Substitutions in a nanobody directed at a DUF2218 domain

An arginine, with its long hydrocarbon stem and positively charged tip, was the most distinctive residue of the site, a helical surface that it shared with an aspartate, an isoleucine, an alanine and a tyrosine. The target was a DUF2218 domain-containing protein from Micromonosporaceae, possibly represented by just one domain, and the binder was a 126-residue nanobody. Every structure and outcome described here was computed rather than measured.

Target sequence: MPRSEAIVRTPHALHHLTQLGEHFATAVAVKTTANQALVDFTFGTCRLDATDDQLTLHADGLDDICLARIEYLVGEHLERLGARESLTTDWQPVTDSDPAQA

Starting nanobody: QVQLQESGGGLVMTGGSLRLSCAVSGRTSRIFVYAWFRQAPGKEREFVSGMNLVLEKTYSADSVKDRFTISRDKTKNTVYLQMNSLKPEDTAVYYCAAGRGYKGPFQTAESDYEYWGQGTQVTVSS

Backbone model:
């Protein structure tokens, strides 16, 4: 399964994680624990991990188009939430270091 | 790496219909957008209709939006342009284009597309 990651520096990481989780929960299954959220789009997933100064996004898609869709849906909404701090999402492919998705 | 081959062009009377085909081959897993462009003699190449596979949306230039429809047969890996109610001003060489990048919901600039076919001539007579 194709995968990508975006690392977003922000002092509001947990707030953004909460807002993203609430947004997507109106349409898809979202599981939230501590400083993490998992969004299940059926065509893939996005895991969010928040620290004091960083929000990390981990996307998995069923194929390259599904991955790009997740990147767009999550990234666009996060950039709207963080517009006042000029947040951008810069997705980087994650290459085959994880065989668990065979 | 991706090859596009248009077909289906020809001569048609005003008011007629024509369907263009674009056979797509090669490594297509990261093609996110397809489009049709056209170029009339002495004019710049212009956007006609496009398909965004990421957002599952199609879009067309205002001049053709009620008459032309882009579609795709995934099984045959073929992109189509259905052209109805044809007018003499639709006379042009029509190009199929494909893009690997995704920058927004609607990609209408030539620079948004990396792969191009050779074109097929459509001539609409009175």
């Amino acid at each position: 399964m194709p995968r990508s990651e975006a690392i977003v520096r922000t002092p509001h990481a947990l707030h953004h994680l909460t807002q993203l989780g609430e947004h997507f929960a109106t349409a898809v299954a979202v599981k939230t624990t501590a400083n993490q959220a998992l969004v299940d789009f059926t065509f893939g997933t996005c895991r969010l991990d928040a620290t004091d100064d960083q929000l990390t996004l981990h996307a998995d898609g069923l194929d390259d188009i599904c991955l790009a869709r997740i990147e767009y849906l999550v990234g666009e909404h996060l950039e709207r939430l963080g517009a006042r701090e000029s947040l951008t999402t810069d997705w980087q492919p994650v290459t085959d270091s994880d065989p668990a998705q065979a | 790496q991706v090859q596009l081959q248009e077909s289906g062009g020809g001569l048609v009377m005003t008011g007629g219909s024509l369907r263009l085909s674009c056979a797509v081959s090669g490594r297509t897993s990261r093609i996110f957008v397809y489009a049709w462009f056209r170029q009339a003699p002495g004019k710049e190449r212009e956007f006609v209709s496009g398909m965004n596979l990421v957002l599952e949306k199609t879009y067309s230039a205002d001049s053709v939006k009620d008459r032309f429809t882009i579609s795709r047969d995934k099984t045959k890996n073929t992109v189509y342009l259905q052209m109805n109610s044809l007018k003499p001003e639709d006379t042009a060489v029509y190009y199929c284009a494909a893009g690997r990048g995704y920058k927004g919901p609607f990609q209408t600039a030539e620079s948004d597309y990396e792969y191009w076919g050779q074109g097929t001539q459509v001539t609409v007579s009175s």

Residues are numbered sequentially along each chain, without an antibody numbering scheme. In the starting model, the nanobody's CDR1 loop met the target's Asp64 through a hydrogen bond from Ser29 and a salt bridge from Arg30, while Phe32 lay against the target's Asp64, Ile65 and Ala68. In CDR2, Leu53 touched the target's Ile65, Val54 covered its Ala68 and Arg69, and both made backbone hydrogen bonds to Arg69, which also paired with the nanobody's Glu56. Leu55 of CDR2 and Tyr102 of CDR3 rested on the target's Tyr72.

All substitutions were in the nanobody. Each variant was made from, and compared with, the best design up to that point, called the reference.

Variant 1. Arginine 100 was changed to threonine, and the predicted effect was strongly negative. Arg100, in CDR3, had held no steady contact with the target, yet the variant could not be placed with confidence. The contacts did not explain this result. The starting design remained the reference.

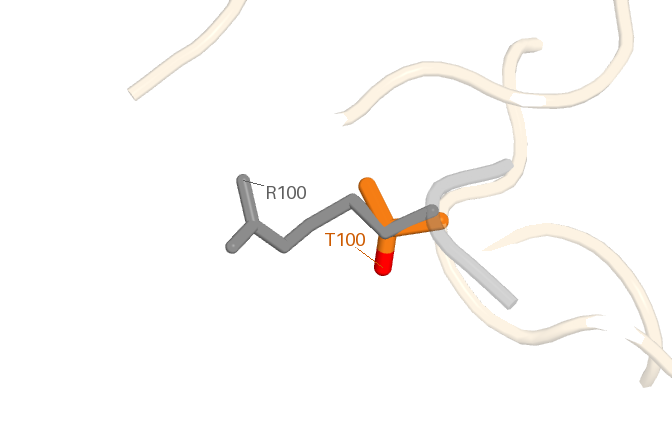
Arginine 100 to threonine, overlaid on the reference pose, with the old side chain gray and the new one orange; target residues, blue in these close-ups, are too distant to appear. Each close-up shows one of several predicted models, with close polar atoms joined by dashes; the text counts only contacts that most of the models share.

Variant 2. Changing arginine 30 to tyrosine, phenylalanine 32 to leucine, leucine 55 to tryptophan and tyrosine 102 to phenylalanine gave a design predicted to bind much more weakly. No reliable complex emerged. The set removed the charge facing the target's Asp64, shrank the side chain over its Ile65 and Ala68, and altered both partners of its Tyr72. Any of these could have been responsible, and none was kept.

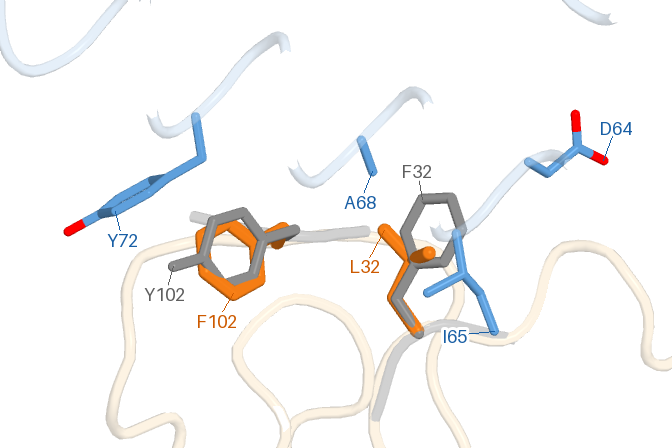
Phenylalanine 32 to leucine and tyrosine 102 to phenylalanine, overlaid on the reference pose near the target's Asp64, Ile65, Ala68 and Tyr72.

Variant 3. Arginine 30 to glutamine, phenylalanine 32 to tryptophan and leucine 53 to glycine together had a large negative predicted effect. The binding geometry became uncertain. Glutamine could not reproduce the salt bridge to the target's Asp64, tryptophan needed more room than phenylalanine, and glycine offered no side chain to its Ile65. These possible costs could not be separated, and the reference stood.

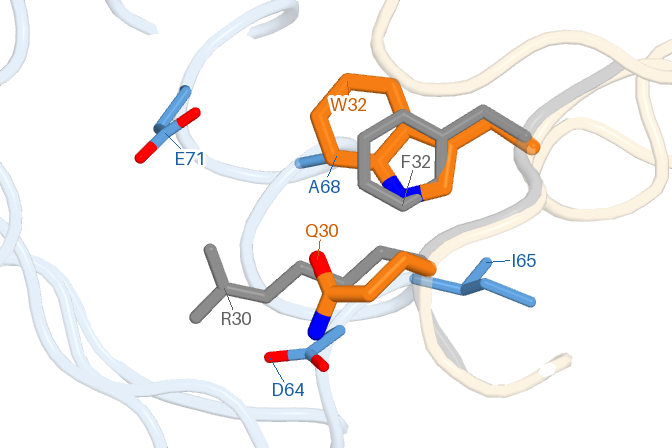
Phenylalanine 32 to tryptophan and arginine 30 to glutamine, superimposed on the reference pose beside the target's Asp64, Ile65, Ala68 and Glu71.

Variant 4. With arginine 30 to threonine, phenylalanine 32 to leucine, leucine 53 to tyrosine and leucine 55 to phenylalanine, predicted binding was far weaker. The model again settled on no dependable arrangement. Aromatic rings had replaced the leucines that met the target's Ile65 and Tyr72, and the variant was discarded. Like the previous two, it had changed position 32 and removed the charge at position 30.

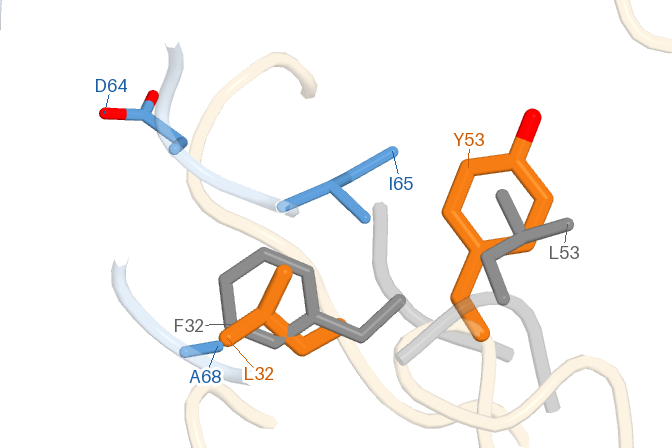
Phenylalanine 32 to leucine and leucine 53 to tyrosine, with the target's Asp64, Ile65 and Ala68.

Variant 5. Arginine 30 to isoleucine, made alone, had a strongly negative predicted effect. Arginine had lain against the target's Asp64 and paired with its carboxylate, whereas the isoleucine variant had no trustworthy placement. A branched hydrocarbon was presumably a poor neighbor for an acidic group. This position alone could thus undo the modelled complex, and the arginine stayed.

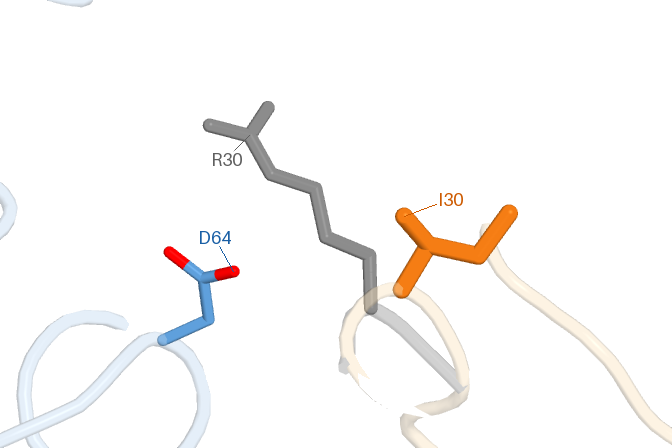
Arginine 30 to isoleucine, overlaid on the reference pose next to the target's Asp64.

Variant 6. When arginine 30 was changed to lysine, the nanobody was predicted to bind more tightly. Lysine still lay against the target's Asp64, although this model showed no salt bridge, so the contacts alone did not account for the gain. Perhaps lysine preserved a useful positive charge while its smaller tip fitted more easily. This variant became the reference.

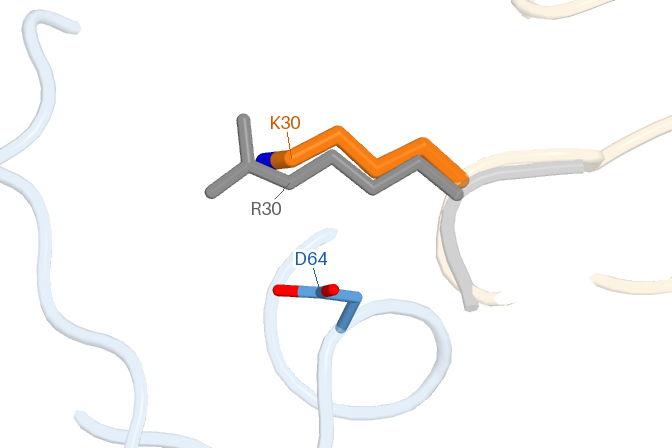
Arginine 30 to lysine, beside the target's Asp64.

Variant 7. Serine 29 to arginine, lysine 30 to arginine, valine 33 to threonine and arginine 100 to aspartate produced a large negative predicted effect. The nanobody could no longer be positioned reliably. It had lost the small hydroxyl side chain that hydrogen-bonded to the target's Asp64, and two adjacent arginines may have crowded that spot. Val33 and Arg100 had made no steady target contact, but indirect effects remained possible. The reference was retained.

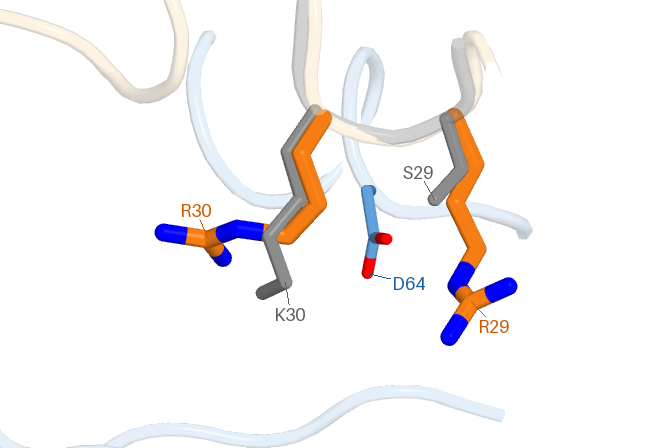
Serine 29 to arginine and lysine 30 to arginine, near the target's Asp64.

Variant 8. Glutamate 56 to leucine, glycine 104 to asparagine and glutamate 114 to aspartate had a positive predicted effect. Glu56 had both touched the target's Arg69 and formed a salt bridge with it; leucine kept only the packing. An arginine's stem can make a good partner for a nonpolar side chain, and an exposed salt bridge often contributes little because water competes for both charges. Positions 104 and 114 had no lasting target contact before or after, but the credit could not be assigned to leucine alone. All three substitutions entered the reference.

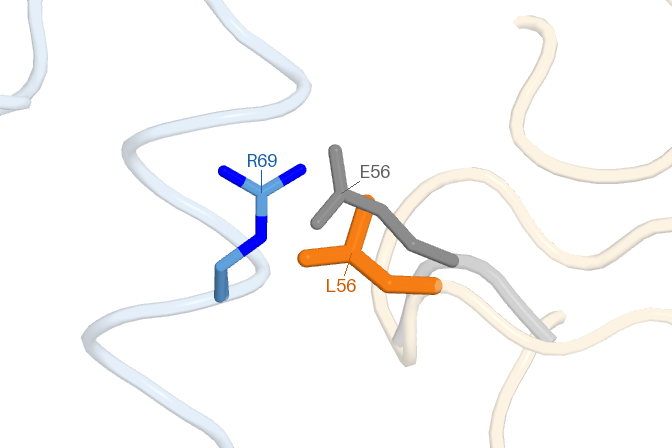
Glutamate 56 to leucine, against the target's Arg69.

Variant 9. Lysine 30 was returned to arginine, and the design was predicted to bind more weakly. Arginine kept the packing against the target's Asp64 and restored the salt bridge. The comparison agreed with variant 6 and showed that an added ion pair need not improve a prediction. Lysine was kept.

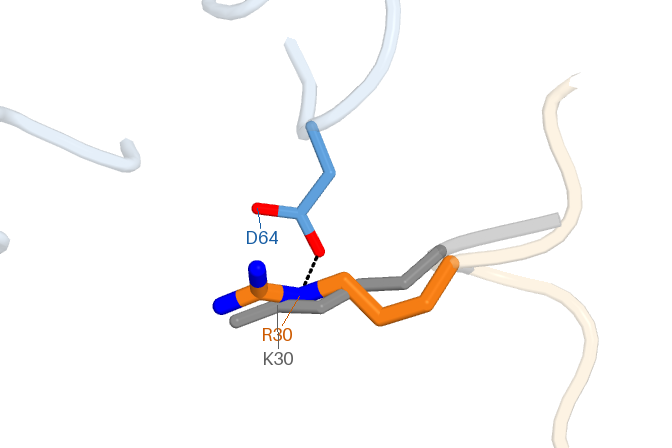
Lysine 30 to arginine, next to the target's Asp64.

Variant 10. For serine 29 to alanine, lysine 30 to arginine, leucine 56 to glutamate and aspartate 114 to glycine, the predicted effect was negative. Lacking a hydroxyl, Ala29 only grazed the target's Asp64, and Arg30 left that residue to pair with the target's Glu71. Glu56 regained its salt bridge to Arg69, while position 114 still made no steady contact. The loosened hold on Asp64 was a plausible cause, although arginine at position 30 had been unfavorable by itself. The reference did not change.

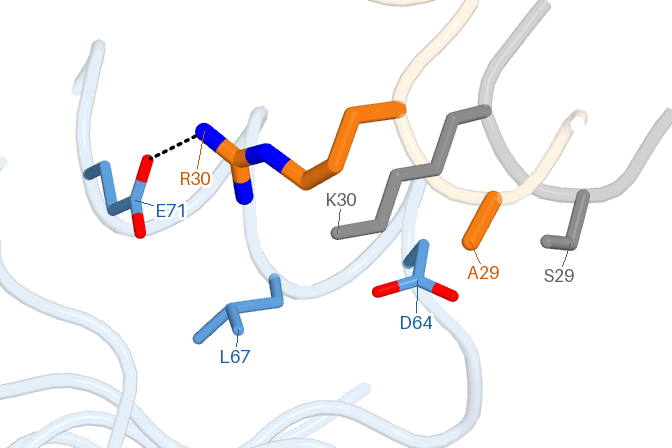
Lysine 30 to arginine and serine 29 to alanine, with the target's Asp64, Leu67 and Glu71.

Variant 11. A design combining lysine 30 to arginine, leucine 56 to glutamate, arginine 100 to threonine and glutamine 107 to leucine was predicted to bind much more weakly. Its position on the target was unresolved. The first two substitutions restored the original partners of the target's Asp64 and Arg69, and the others affected CDR3 residues without steady target contacts. The result resembled variant 1, which also carried Arg30, Glu56 and Thr100. Nothing was carried forward.

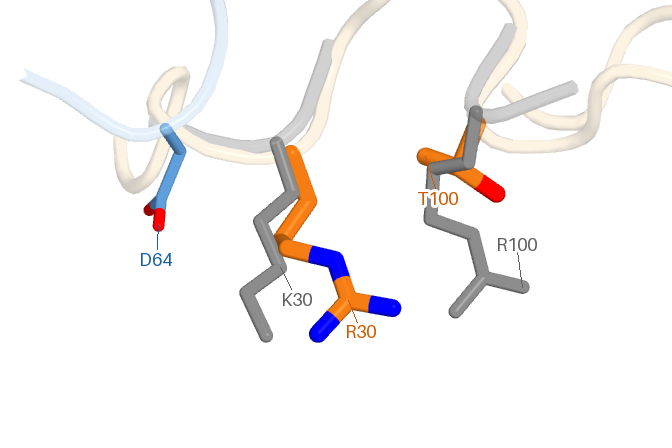
Lysine 30 to arginine and arginine 100 to threonine, overlaid on the reference pose with the target's Asp64.

Variant 12. Leucine 56 to tryptophan had a negative predicted effect. The indole still lay against the target's Arg69 and also reached its Phe43. More contact therefore did not mean a better design, possibly because the large, rigid ring fitted less comfortably than leucine, which was retained.

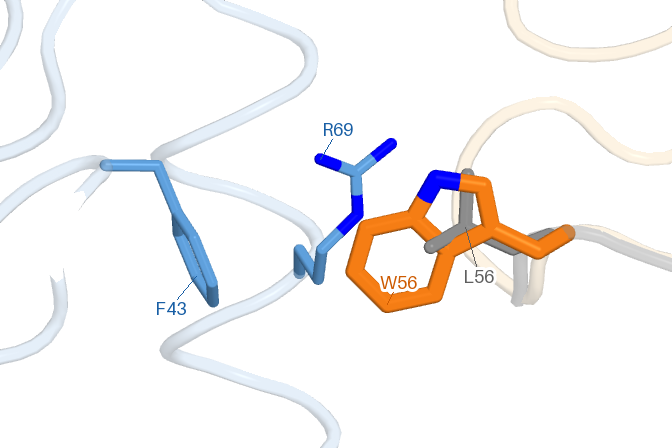
Leucine 56 to tryptophan, with the target's Phe43 and Arg69.

Variant 13. After lysine 30 to asparagine, isoleucine 31 to methionine and tyrosine 102 to isoleucine, predicted binding was far weaker. No convincing complex was obtained. In the reference, Lys30 had met the target's Asp64, Ile31 had only brushed its Ile65, and Tyr102 had rested on its Ala68 and Tyr72 while hydrogen-bonding to the Ala68 backbone. Loss of either the charge or the aromatic ring may have mattered, and the set was rejected.

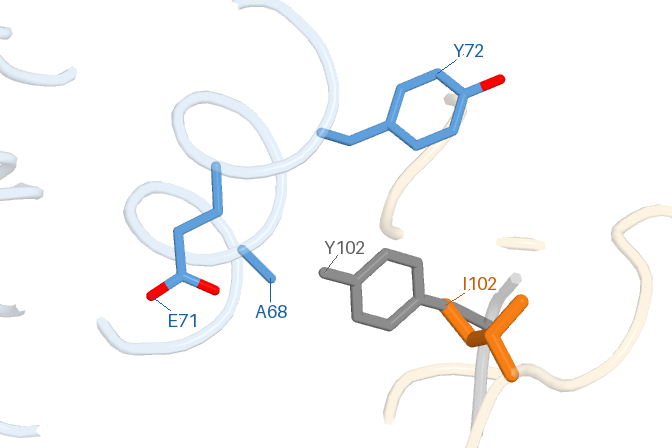
Tyrosine 102 to isoleucine, superimposed on the reference pose near the target's Ala68, Glu71 and Tyr72.

Variant 14. Lysine 30 to arginine, isoleucine 31 to leucine and leucine 56 to glutamate gave a nanobody predicted to bind more weakly. Arg30 touched the target's Asp64 without a salt bridge, Leu31 lost the marginal contact with its Ile65, and Glu56 paired again with its Arg69. Because the arginine alone had already lowered the prediction, the other two substitutions could not be judged. The reference stood.

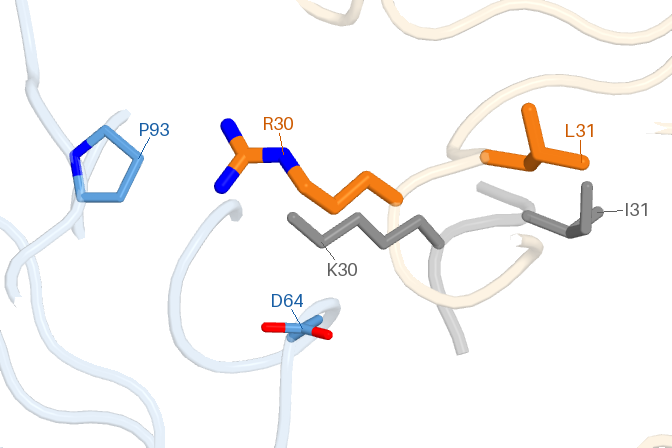
Lysine 30 to arginine and isoleucine 31 to leucine, with the target's Asp64 and Pro93.

Variant 15. Phenylalanine 32 was changed to tyrosine, and the predicted effect was essentially neutral. The ring stayed on the target's Ile65 and Ala68 but left Asp64, against which the nanobody's Ser29 now packed. The added hydroxyl appeared to be tolerated without offering an advantage, so the reference kept phenylalanine.

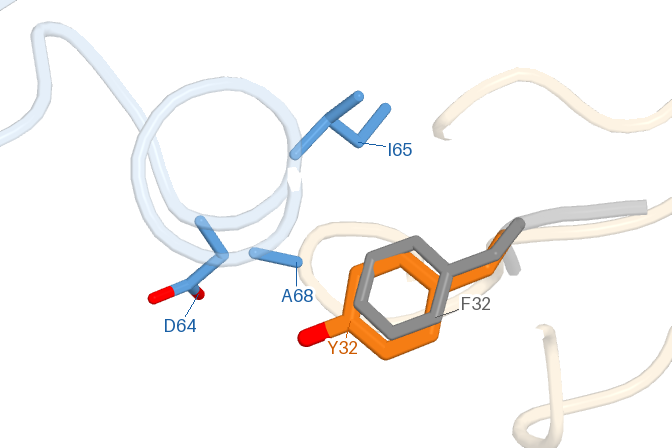
Phenylalanine 32 to tyrosine, beside the target's Asp64, Ile65 and Ala68.

Variant 16. With phenylalanine 32 to tyrosine, arginine 100 to threonine, tyrosine 102 to tryptophan and lysine 103 to arginine, the nanobody was predicted to bind more tightly. Tyr32 lay on the target's Asp64 and Ile65, giving up Ala68. Trp102 covered the target's Ala68 and Tyr72 without the former hydrogen bond to the Ala68 backbone. Positions 100 and 103 had no steady target contact in either design. The broader ring at 102 may have suited this surface, but it was never tested alone. Thr100, so damaging in variant 1, was accommodated here, suggesting that its effect depended on the surrounding sequence. All four substitutions were kept.

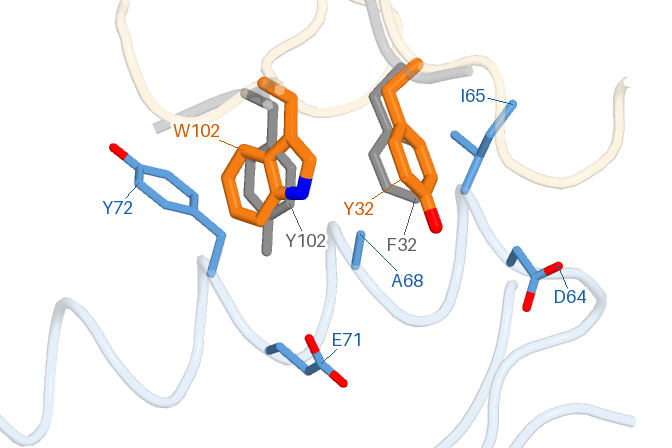
Phenylalanine 32 to tyrosine and tyrosine 102 to tryptophan, with the target's Asp64, Ile65, Ala68, Glu71 and Tyr72.

Variant 16 was the best design overall and was predicted to bind far more tightly than the starting nanobody.

Final sequence: QVQLQESGGGLVMTGGSLRLSCAVSGRTSKIYVYAWFRQAPGKEREFVSGMNLVLLKTYSADSVKDRFTISRDKTKNTVYLQMNSLKPEDTAVYYCAAGTGWRNPFQTAESDYDYWGQGTQVTVSS

It differed from the start by Lys30, Tyr32, Leu56, Thr100, Trp102, Arg103, Asn104 and Asp114. In its confidently modelled interface, Lys30 did form a salt bridge with the target's Asp64, and the framework residue Lys74 formed another with Asp63, in a target loop.

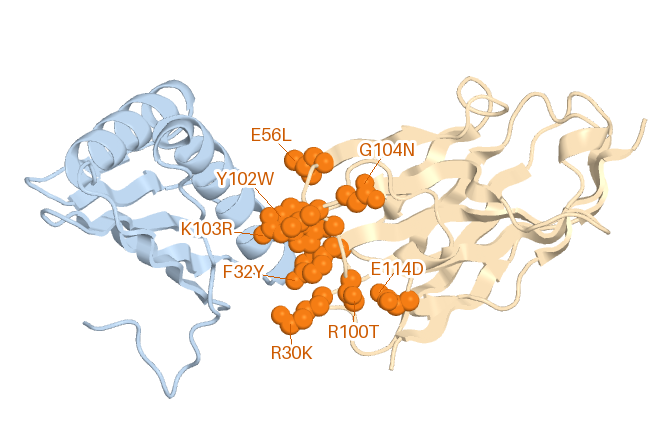
The final complex, with the target pale blue, the nanobody pale orange and side chains that differ from the start shown as orange spheres.

Taken together, the predictions favored a binder that met the target's Asp64 with lysine at position 30, supported by a hydrogen-bonding serine at 29. Phenylalanine or tyrosine at 32 suited the surface around the target's Ile65. The best design engaged Arg69 through backbone hydrogen bonds from Leu53 and Val54 and packing from Val54 and Leu56, with no need for an acidic partner. It covered Tyr72 with Leu55 and Trp102, the latter also reaching Ala68, although neither side chain was tested in isolation.

The predictions argued most clearly against isoleucine at 30, and also against arginine there and tryptophan at 56. Every variant with an uncharged residue at 30 fared much worse, and they gave no reason to add salt bridges or bulk merely for extra contact.